The target was synaptosomal-associated protein 25 (SNAP-25).

Target sequence: MAEDADMRNELEEMQRRADQLADESLESTRRMLQLVEESKDAGIRTLVMLDEQGEQLDRVEEGMNHINQDMKEAEKNLKDLGKCCGLFICPCNKVTNDARENEMDENLEQVSGIIGNLRHMALDMGNEIDTQNRQIDRIMEKADSNKTRIDEANQRATKMLGSG

Starting minibinder sequence: MSSLEEIRELLAEFEAELEAFAEKFARLIEEGNGPDGPERIERHLEDLEEDFAALFERLRRASS

The two are predicted to dock like this:
Amino acid sequence: MAEDADMRNELEEMQRRADQLADESLESTRRMLQLVEESKDAGIRTLVMLDEQGEQLDRVEEGMNHINQDMKEAEKNLKDLGKCCGLFICPCNKVTNDARENEMDENLEQVSGIIGNLRHMALDMGNEIDTQNRQIDRIMEKADSNKTRIDEANQRATKMLGSG
Amino acid sequence: MSSLEEIRELLAEFEAELEAFAEKFARLIEEGNGPDGPERIERHLEDLEEDFAALFERLRRASS
Repeated sequence: MAEDADMRNELEEMQRRADQLADESLESTRRMLQLVEESKDAGIRTLVMLDEQGEQLDRVEEGMNHINQDMKEAEKNLKDLGKCCGLFICPCNKVTNDARENEMDENLEQVSGIIGNLRHMALDMGNEIDTQNRQIDRIMEKADSNKTRIDEANQRATKMLGSG
Repeated sequence: MSSLEEIRELLAEFEAELEAFAEKFARLIEEGNGPDGPERIERHLEDLEEDFAALFERLRRASS
């Protein structure tokens, strides 16, 4: 009688702890999902900003290439945005007997998918940064050439005026 | 019992790893055009994918 009541109390405590652990595990997967979703949103905004910076660099380079040089195509920027969106949906569904396990599994699957999206975004950022760095190098070379031409013109004007 | 506690600990370890990644990713975004930043982030993401696969294997053992 007293031993049966003690056994029930111990079982009740074990069940309460099991529920607590299950709830904490579910909340952990919710926080994981929020972390990767916030990182994904920040990455998307950064890729949009990089596209805008590339368009500005294209306009600067065109201004210096008034004498018919290579042209960058605007369609590349649209293709980069399309690649970012292509990995959003995973069709894998798994149903378990417990609603908490179902949500936890779904959250972990979404986290896995978003980690893959973030990896793809990191590759896109690196490629765009490399492209813009090469473009900046070309712009700097053309600016140096234009400065040399201006300096030579000034030297001729100075010689014509007789200053020495 | 023990299996639930192991699952909770595994998820906490991976959550902490994701938090560390999110901080590094935010710093990459703040630095802008850092030349080595994207490569470090990609390498961290490779490690995360490996750790996630290991997490799934340990979750399978804990639930069987």

All structures and outcomes described here were computed, and none was measured in an experiment.

The first trial changed the binder by L4E, and the predicted outcome was a gain of affinity. Leu4, near the start of the first helix, had rested against the target's Ala18 and Leu21, and glutamate kept both contacts. Meanwhile, binder Glu5 lost its salt bridge to target Arg17. A charged side chain may suit this end of the helix, but the contacts did not explain the gain. The variant replaced the starting design as the incumbent, the best design so far.

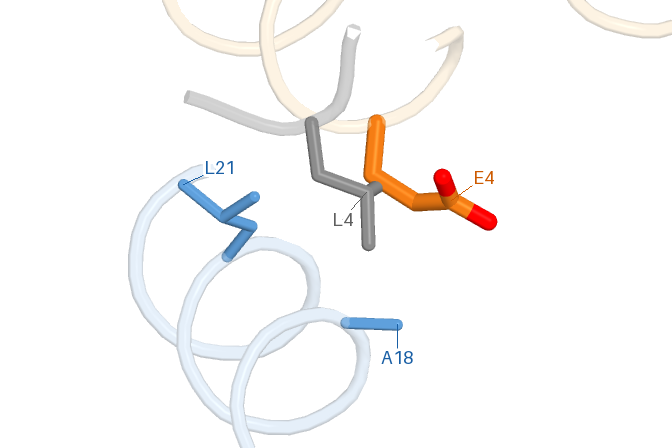
L4E is shown beside target Ala18 and Leu21, with the old side chain gray, the new one orange and the target's residues blue. Dashes in these pictures mark polar contacts in a single prediction; a bond that most other predictions lack is treated as absent in the text.

With F25E, the modelled change in binding was a decrease. Phe25, on the first helix, had reached across the target's Ser39, Gly43, Leu118 and Met125. Glutamate touched only Ser39, to which it made a hydrogen bond, and binder Phe21 lost contact with target Leu118. The new polar bond probably could not repay the loss of a broad nonpolar surface and the cost of putting a charge there.

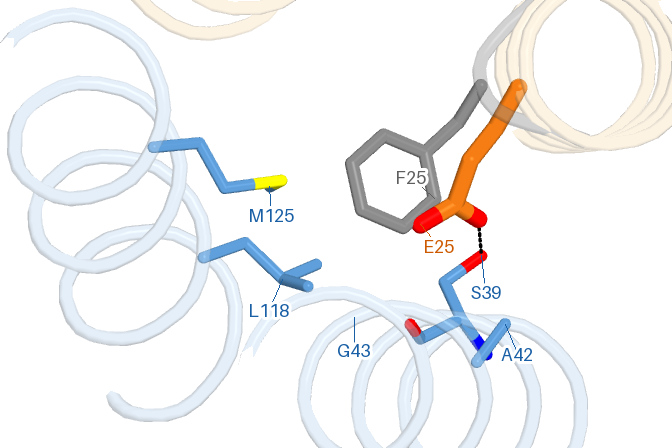
F25E is shown with target Ser39, Gly43, Leu118 and Met125.

Changed by L18A, the binder was predicted to hold the target much less strongly. Leu18 had sat midway along the first helix against the target's Met32 and Val36, and the alanine variant could not be placed reliably on the target. A lone methyl group presumably left this hydrophobic site underfilled.

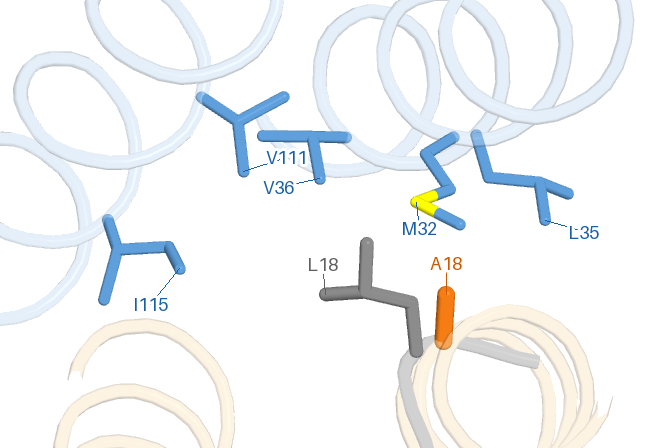
L18A is shown with target Met32, Leu35 and Val36.

F14M came out as probably looser than the incumbent in the prediction. Methionine preserved the contact that Phe14 had made with target Met32. Elsewhere the contacts shifted both ways: binder Ile7 and Leu48 picked up target Leu21 and Ile115, while Glu4, Glu5 and Arg8 each gave up some packing. A rigid ring may have supported the interface better than a flexible chain, though the contacts gave no clear cause.

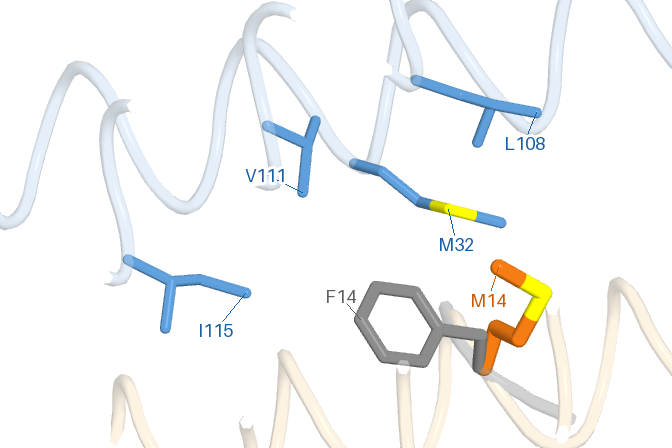
F14M is shown with target Met32, Leu108, Val111 and Ile115.

For I29L, the predicted outcome was a gain of affinity. Ile29, late in the first helix, had touched only Ala42 of the target. Leucine kept that contact and extended to Thr46 and Met125, although binder Phe25 let go of Met125. Leucine branches farther from the backbone than isoleucine, which probably let the same nonpolar bulk reach both target helices. The change joined L4E in the incumbent.

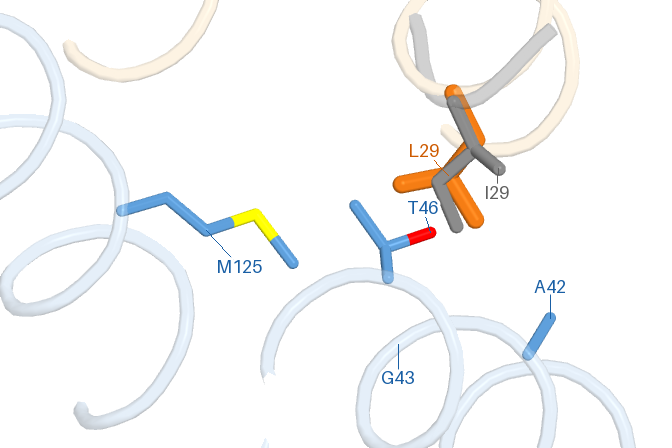
I29L is shown with target Ala42, Thr46 and Met125.

The computed effect of E15D on binding was a large decrease. Glu15, on the first helix, had formed a hydrogen bond with target Ser28 and a salt bridge with Arg31, while lying against Arg31 and Met32. With aspartate, no dependable complex emerged. Since the charge was unchanged, the likely problem was a side chain one methylene too short, perhaps compounded by aspartate's poorer fit to a helix.

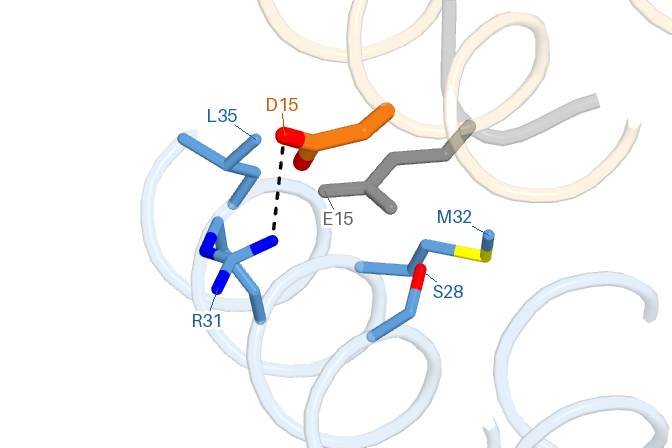
E15D is shown with target Ser28, Arg31 and Met32.

A binder carrying L45F was expected to bind far less strongly. Leu45, on the second helix, had nestled against the target's Leu118 and Arg119. The phenylalanine variant had no well-defined position on the target, which suggested that the ring was too bulky for the space, however suitable its hydrophobicity.

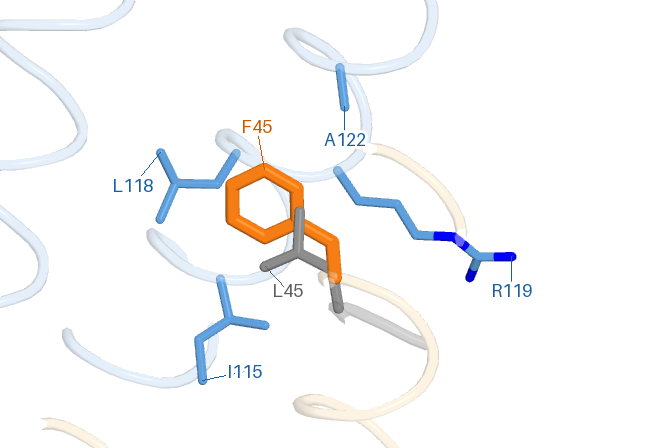
L45F is laid onto the incumbent's pose, with target Ile115, Leu118, Arg119 and Ala122.

R8L was modelled as probably indistinguishable from the incumbent. Arg8, early in the first helix, had lain along the target's Leu21 and Glu24, with its positive charge close to that of target Arg31. Leucine removed the like-charge pairing and touched Glu24 and Ser25, while binder Glu19 gained contact with target Leu35. Relief from repulsion may have offset the loss of a favorable charge beside Glu24. The incumbent kept Arg8.

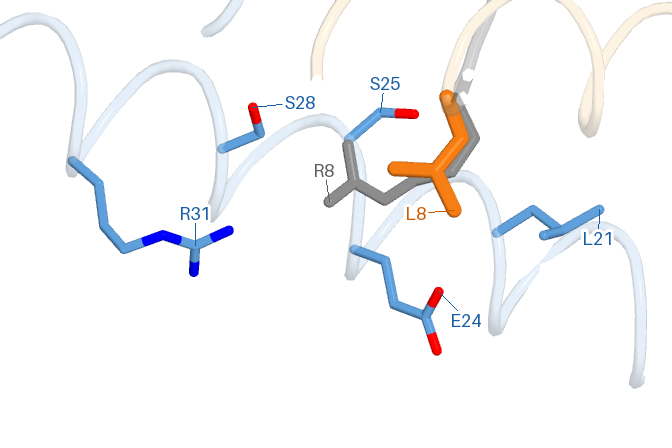
R8L is shown with target Leu21, Glu24, Ser25 and Arg31.

L29D gave a predicted loss of affinity. Aspartate formed a hydrogen bond with target Thr46 but gave up leucine's packing against Ala42, Thr46 and Met125. Binder Phe25 moved into contact with Ala42, without rescuing the result. Taken with the isoleucine comparison, this suggested that position 29 depended on nonpolar reach, which a short, charged side chain could not supply.

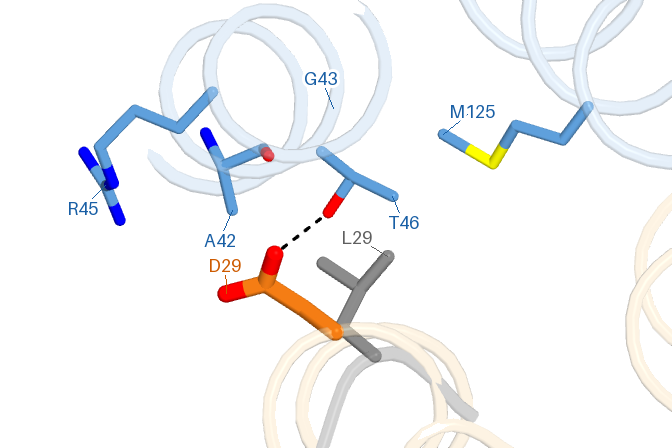
L29D is shown with target Ala42, Thr46 and Met125.

With L45V, the modelled change in binding was an increase. Valine retained leucine's contacts with target Leu118 and Arg119. Around it, binder Leu18, Pro38 and Leu48 gained contacts with target Leu35, Ile129 and Ile115, respectively, while Phe14, Phe25 and Glu42 lost contacts with Ile115, Gly43 and Arg119. Valine, leucine and phenylalanine thus ranked from smallest to largest, so a compact residue probably let the helices settle together more comfortably. The incumbent became L4E+I29L+L45V.

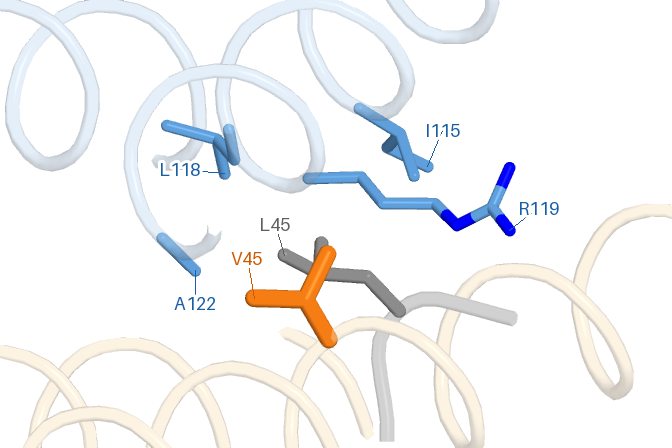
L45V is shown with target Ile115, Leu118, Arg119 and Ala122.

Changed by G32V, the binder was predicted to bind much more weakly. Gly32, at the end of the first helix, had only grazed target Ile129, yet the valine variant yielded no trustworthy complex. So slight a contact did not account for the loss. Glycine can adopt backbone angles that valine resists, and the turn into the loop may have required them.

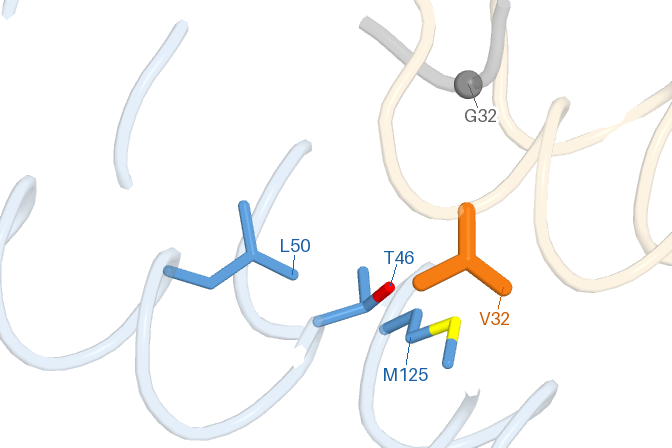
G32V is laid onto the incumbent's pose, with target Thr46, Leu50 and Met125.

A22H came out of the calculation as probably no tighter or looser than the incumbent. Ala22, on the first helix, had only brushed the target's Leu35 and Ser39. Histidine reached Glu38 and formed a hydrogen bond with Ser39. Such a bond at the edge of an interface often just replaces one with water, which may be why it brought no clear benefit. Ala22 stayed.

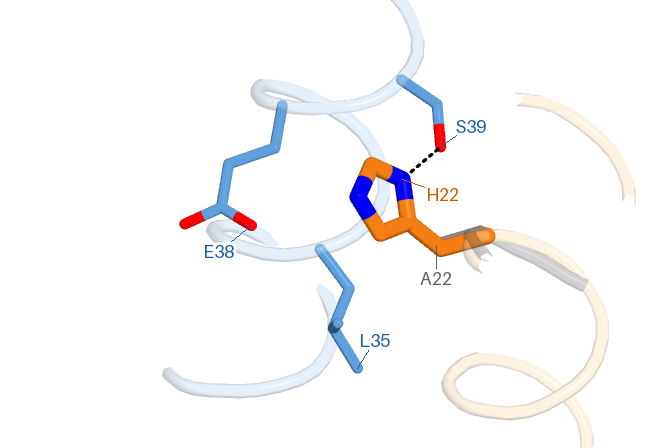
A22H is shown with target Leu35, Glu38 and Ser39.

For F52V, the predicted outcome was essentially no change in affinity. Phe52, on the second helix, had covered the target's Leu108, Val111, Ser112 and Ile115, whereas valine touched only Ser112. However, binder Val45, Glu49 and Phe56 gained contacts with target Ile115, Arg119 and Leu108, respectively. These neighbors appeared to make up for the missing ring. The change was not carried forward.

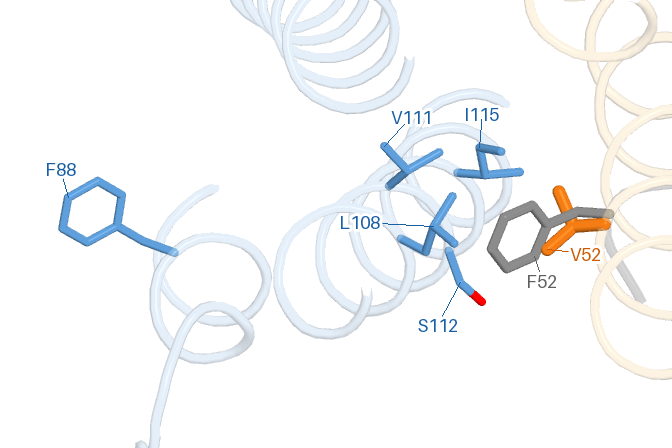
F52V is shown with target Leu108, Val111, Ser112 and Ile115.

The computed effect of P38A on binding was negligible. Pro38, at the start of the second helix, had rested against the target's Met125, Gly126 and Ile129, and alanine kept only Met125. Neither the proline ring nor its wider contact seemed necessary at this end of the interface. The incumbent was unchanged.

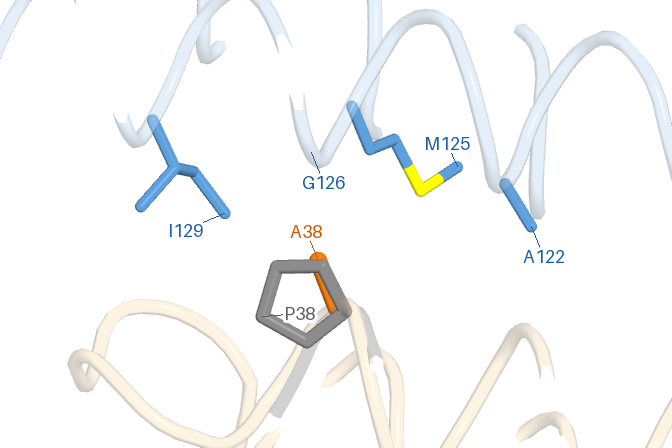
P38A is shown with target Met125, Gly126 and Ile129.

A binder carrying F56L was expected to hold the target far less strongly. Phe56, late in the second helix, had made no consistent contact with the target, yet the leucine variant could not be docked with confidence. The contacts offered no explanation. The ring may have helped hold the binder's own helices in register.

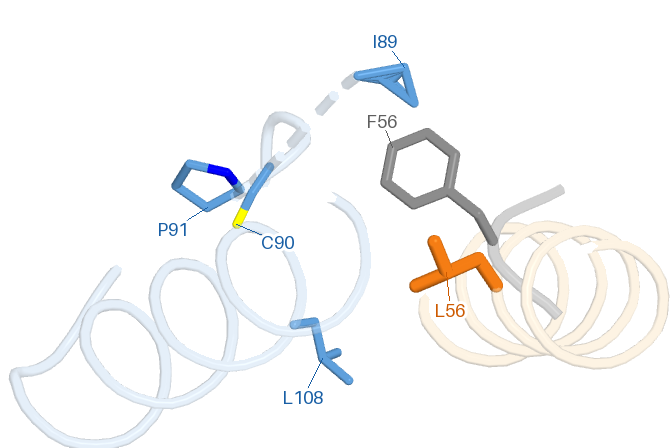
F56L is shown with target Ile89, Cys90, Pro91 and Leu108.

P38N was modelled as probably on a par with the incumbent. Asparagine kept proline's contacts with target Met125, Gly126 and Ile129 and added a hydrogen bond to the Gly126 backbone. Binder Asn33 also met target Ile129, and Glu42 shifted from target Leu123 to Ala122. As with alanine, the result pointed to a tolerant position where the exact contacts mattered little. Pro38 was retained.

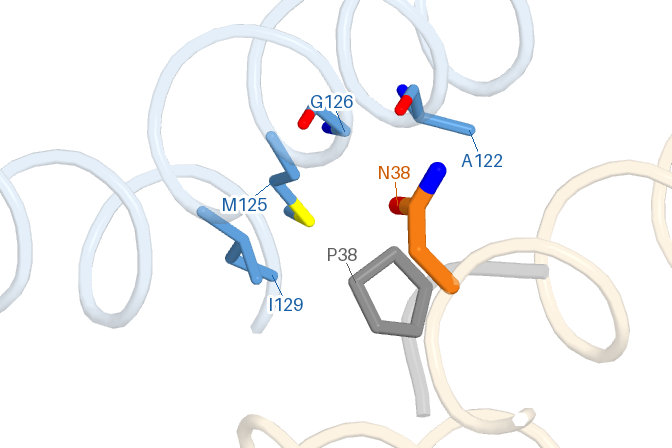
P38N is shown with target Met125, Gly126 and Ile129.

L18M gave a large predicted loss of affinity. In the incumbent, Leu18 fitted against the target's Met32, Leu35 and Val36, and with methionine the model found no reliable arrangement of the two chains. Both the small alanine and the longer, unbranched methionine had now fared badly here, suggesting that the site needed leucine's shape as well as its hydrophobicity.

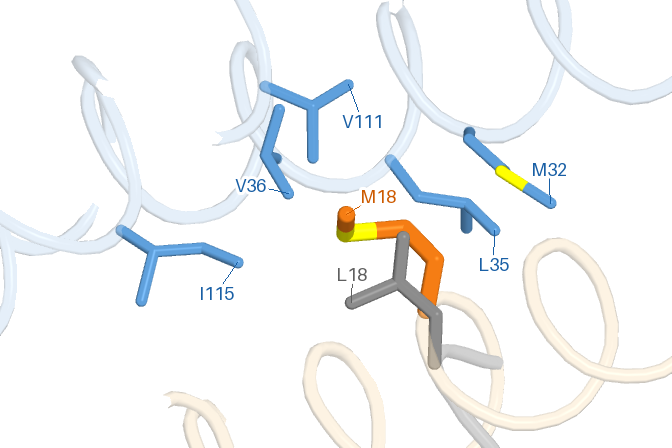
L18M is laid onto the incumbent's pose, with target Met32, Leu35 and Val36.

With L11S, the modelled change in binding was a steep decrease. Leu11, on the first helix, had been seated against the target's Ser25, Thr29 and Met32, and the serine variant had no convincing placement. Although serine and threonine lined the site, a small polar residue apparently could not replace the nonpolar bulk that filled it.

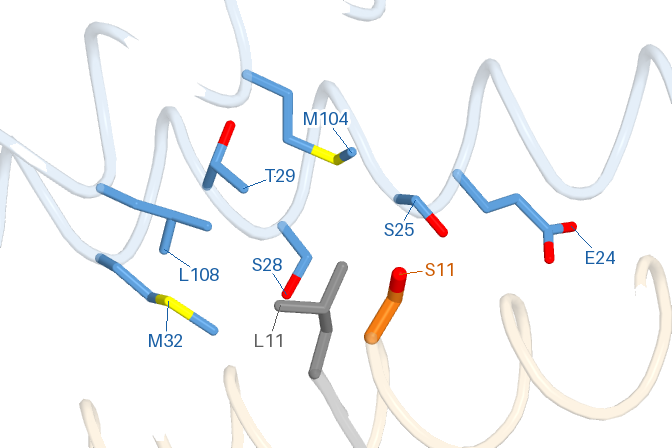
L11S is laid onto the incumbent's pose, with target Ser25, Thr29 and Met32.

The best design overall was L4E+I29L+L45V, predicted to bind far better than the starting design and modelled with a confident interface.

Final sequence: MSSEEEIRELLAEFEAELEAFAEKFARLLEEGNGPDGPERIERHVEDLEEDFAALFERLRRASS

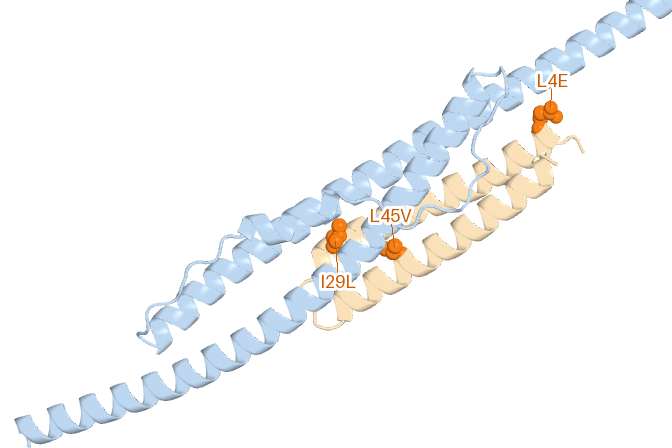
The final complex is shown with the target pale blue, the binder pale orange and the side chains that differ from the start as orange spheres.

Against this target, the predictions favored a closely fitted nonpolar face spanning two target helices, one running through Leu21 to Thr46 and the other through Leu108 to Ile129. On the binder's first helix, that meant leucines at 11 and 18 and phenylalanine at 14 around target Met32, phenylalanine at 25 against Ser39 and Leu118, and leucine at 29 reaching Thr46 and Met125. On the second helix, they favored a compact valine at 45, against target Leu118 and Arg119.

Among the binder's polar residues, the predictions favored glutamate at 15, long enough to engage target Ser28 and Arg31, and glutamate over leucine at 4. Binder Glu46 and Glu49 formed salt bridges with target Arg119, but their importance went untested. Positions 8, 22, 38 and 52 accepted the substitutions tried with no clear predicted gain or loss.

The changes to avoid, according to the models, were acidic residues at 25 or 29, a small polar residue at 11, a smaller or unbranched one at 18, methionine at 14, a shorter acid at 15 and an aromatic ring at 45. The predictions also favored keeping binder Gly32 and Phe56, even though they had little contact with the target.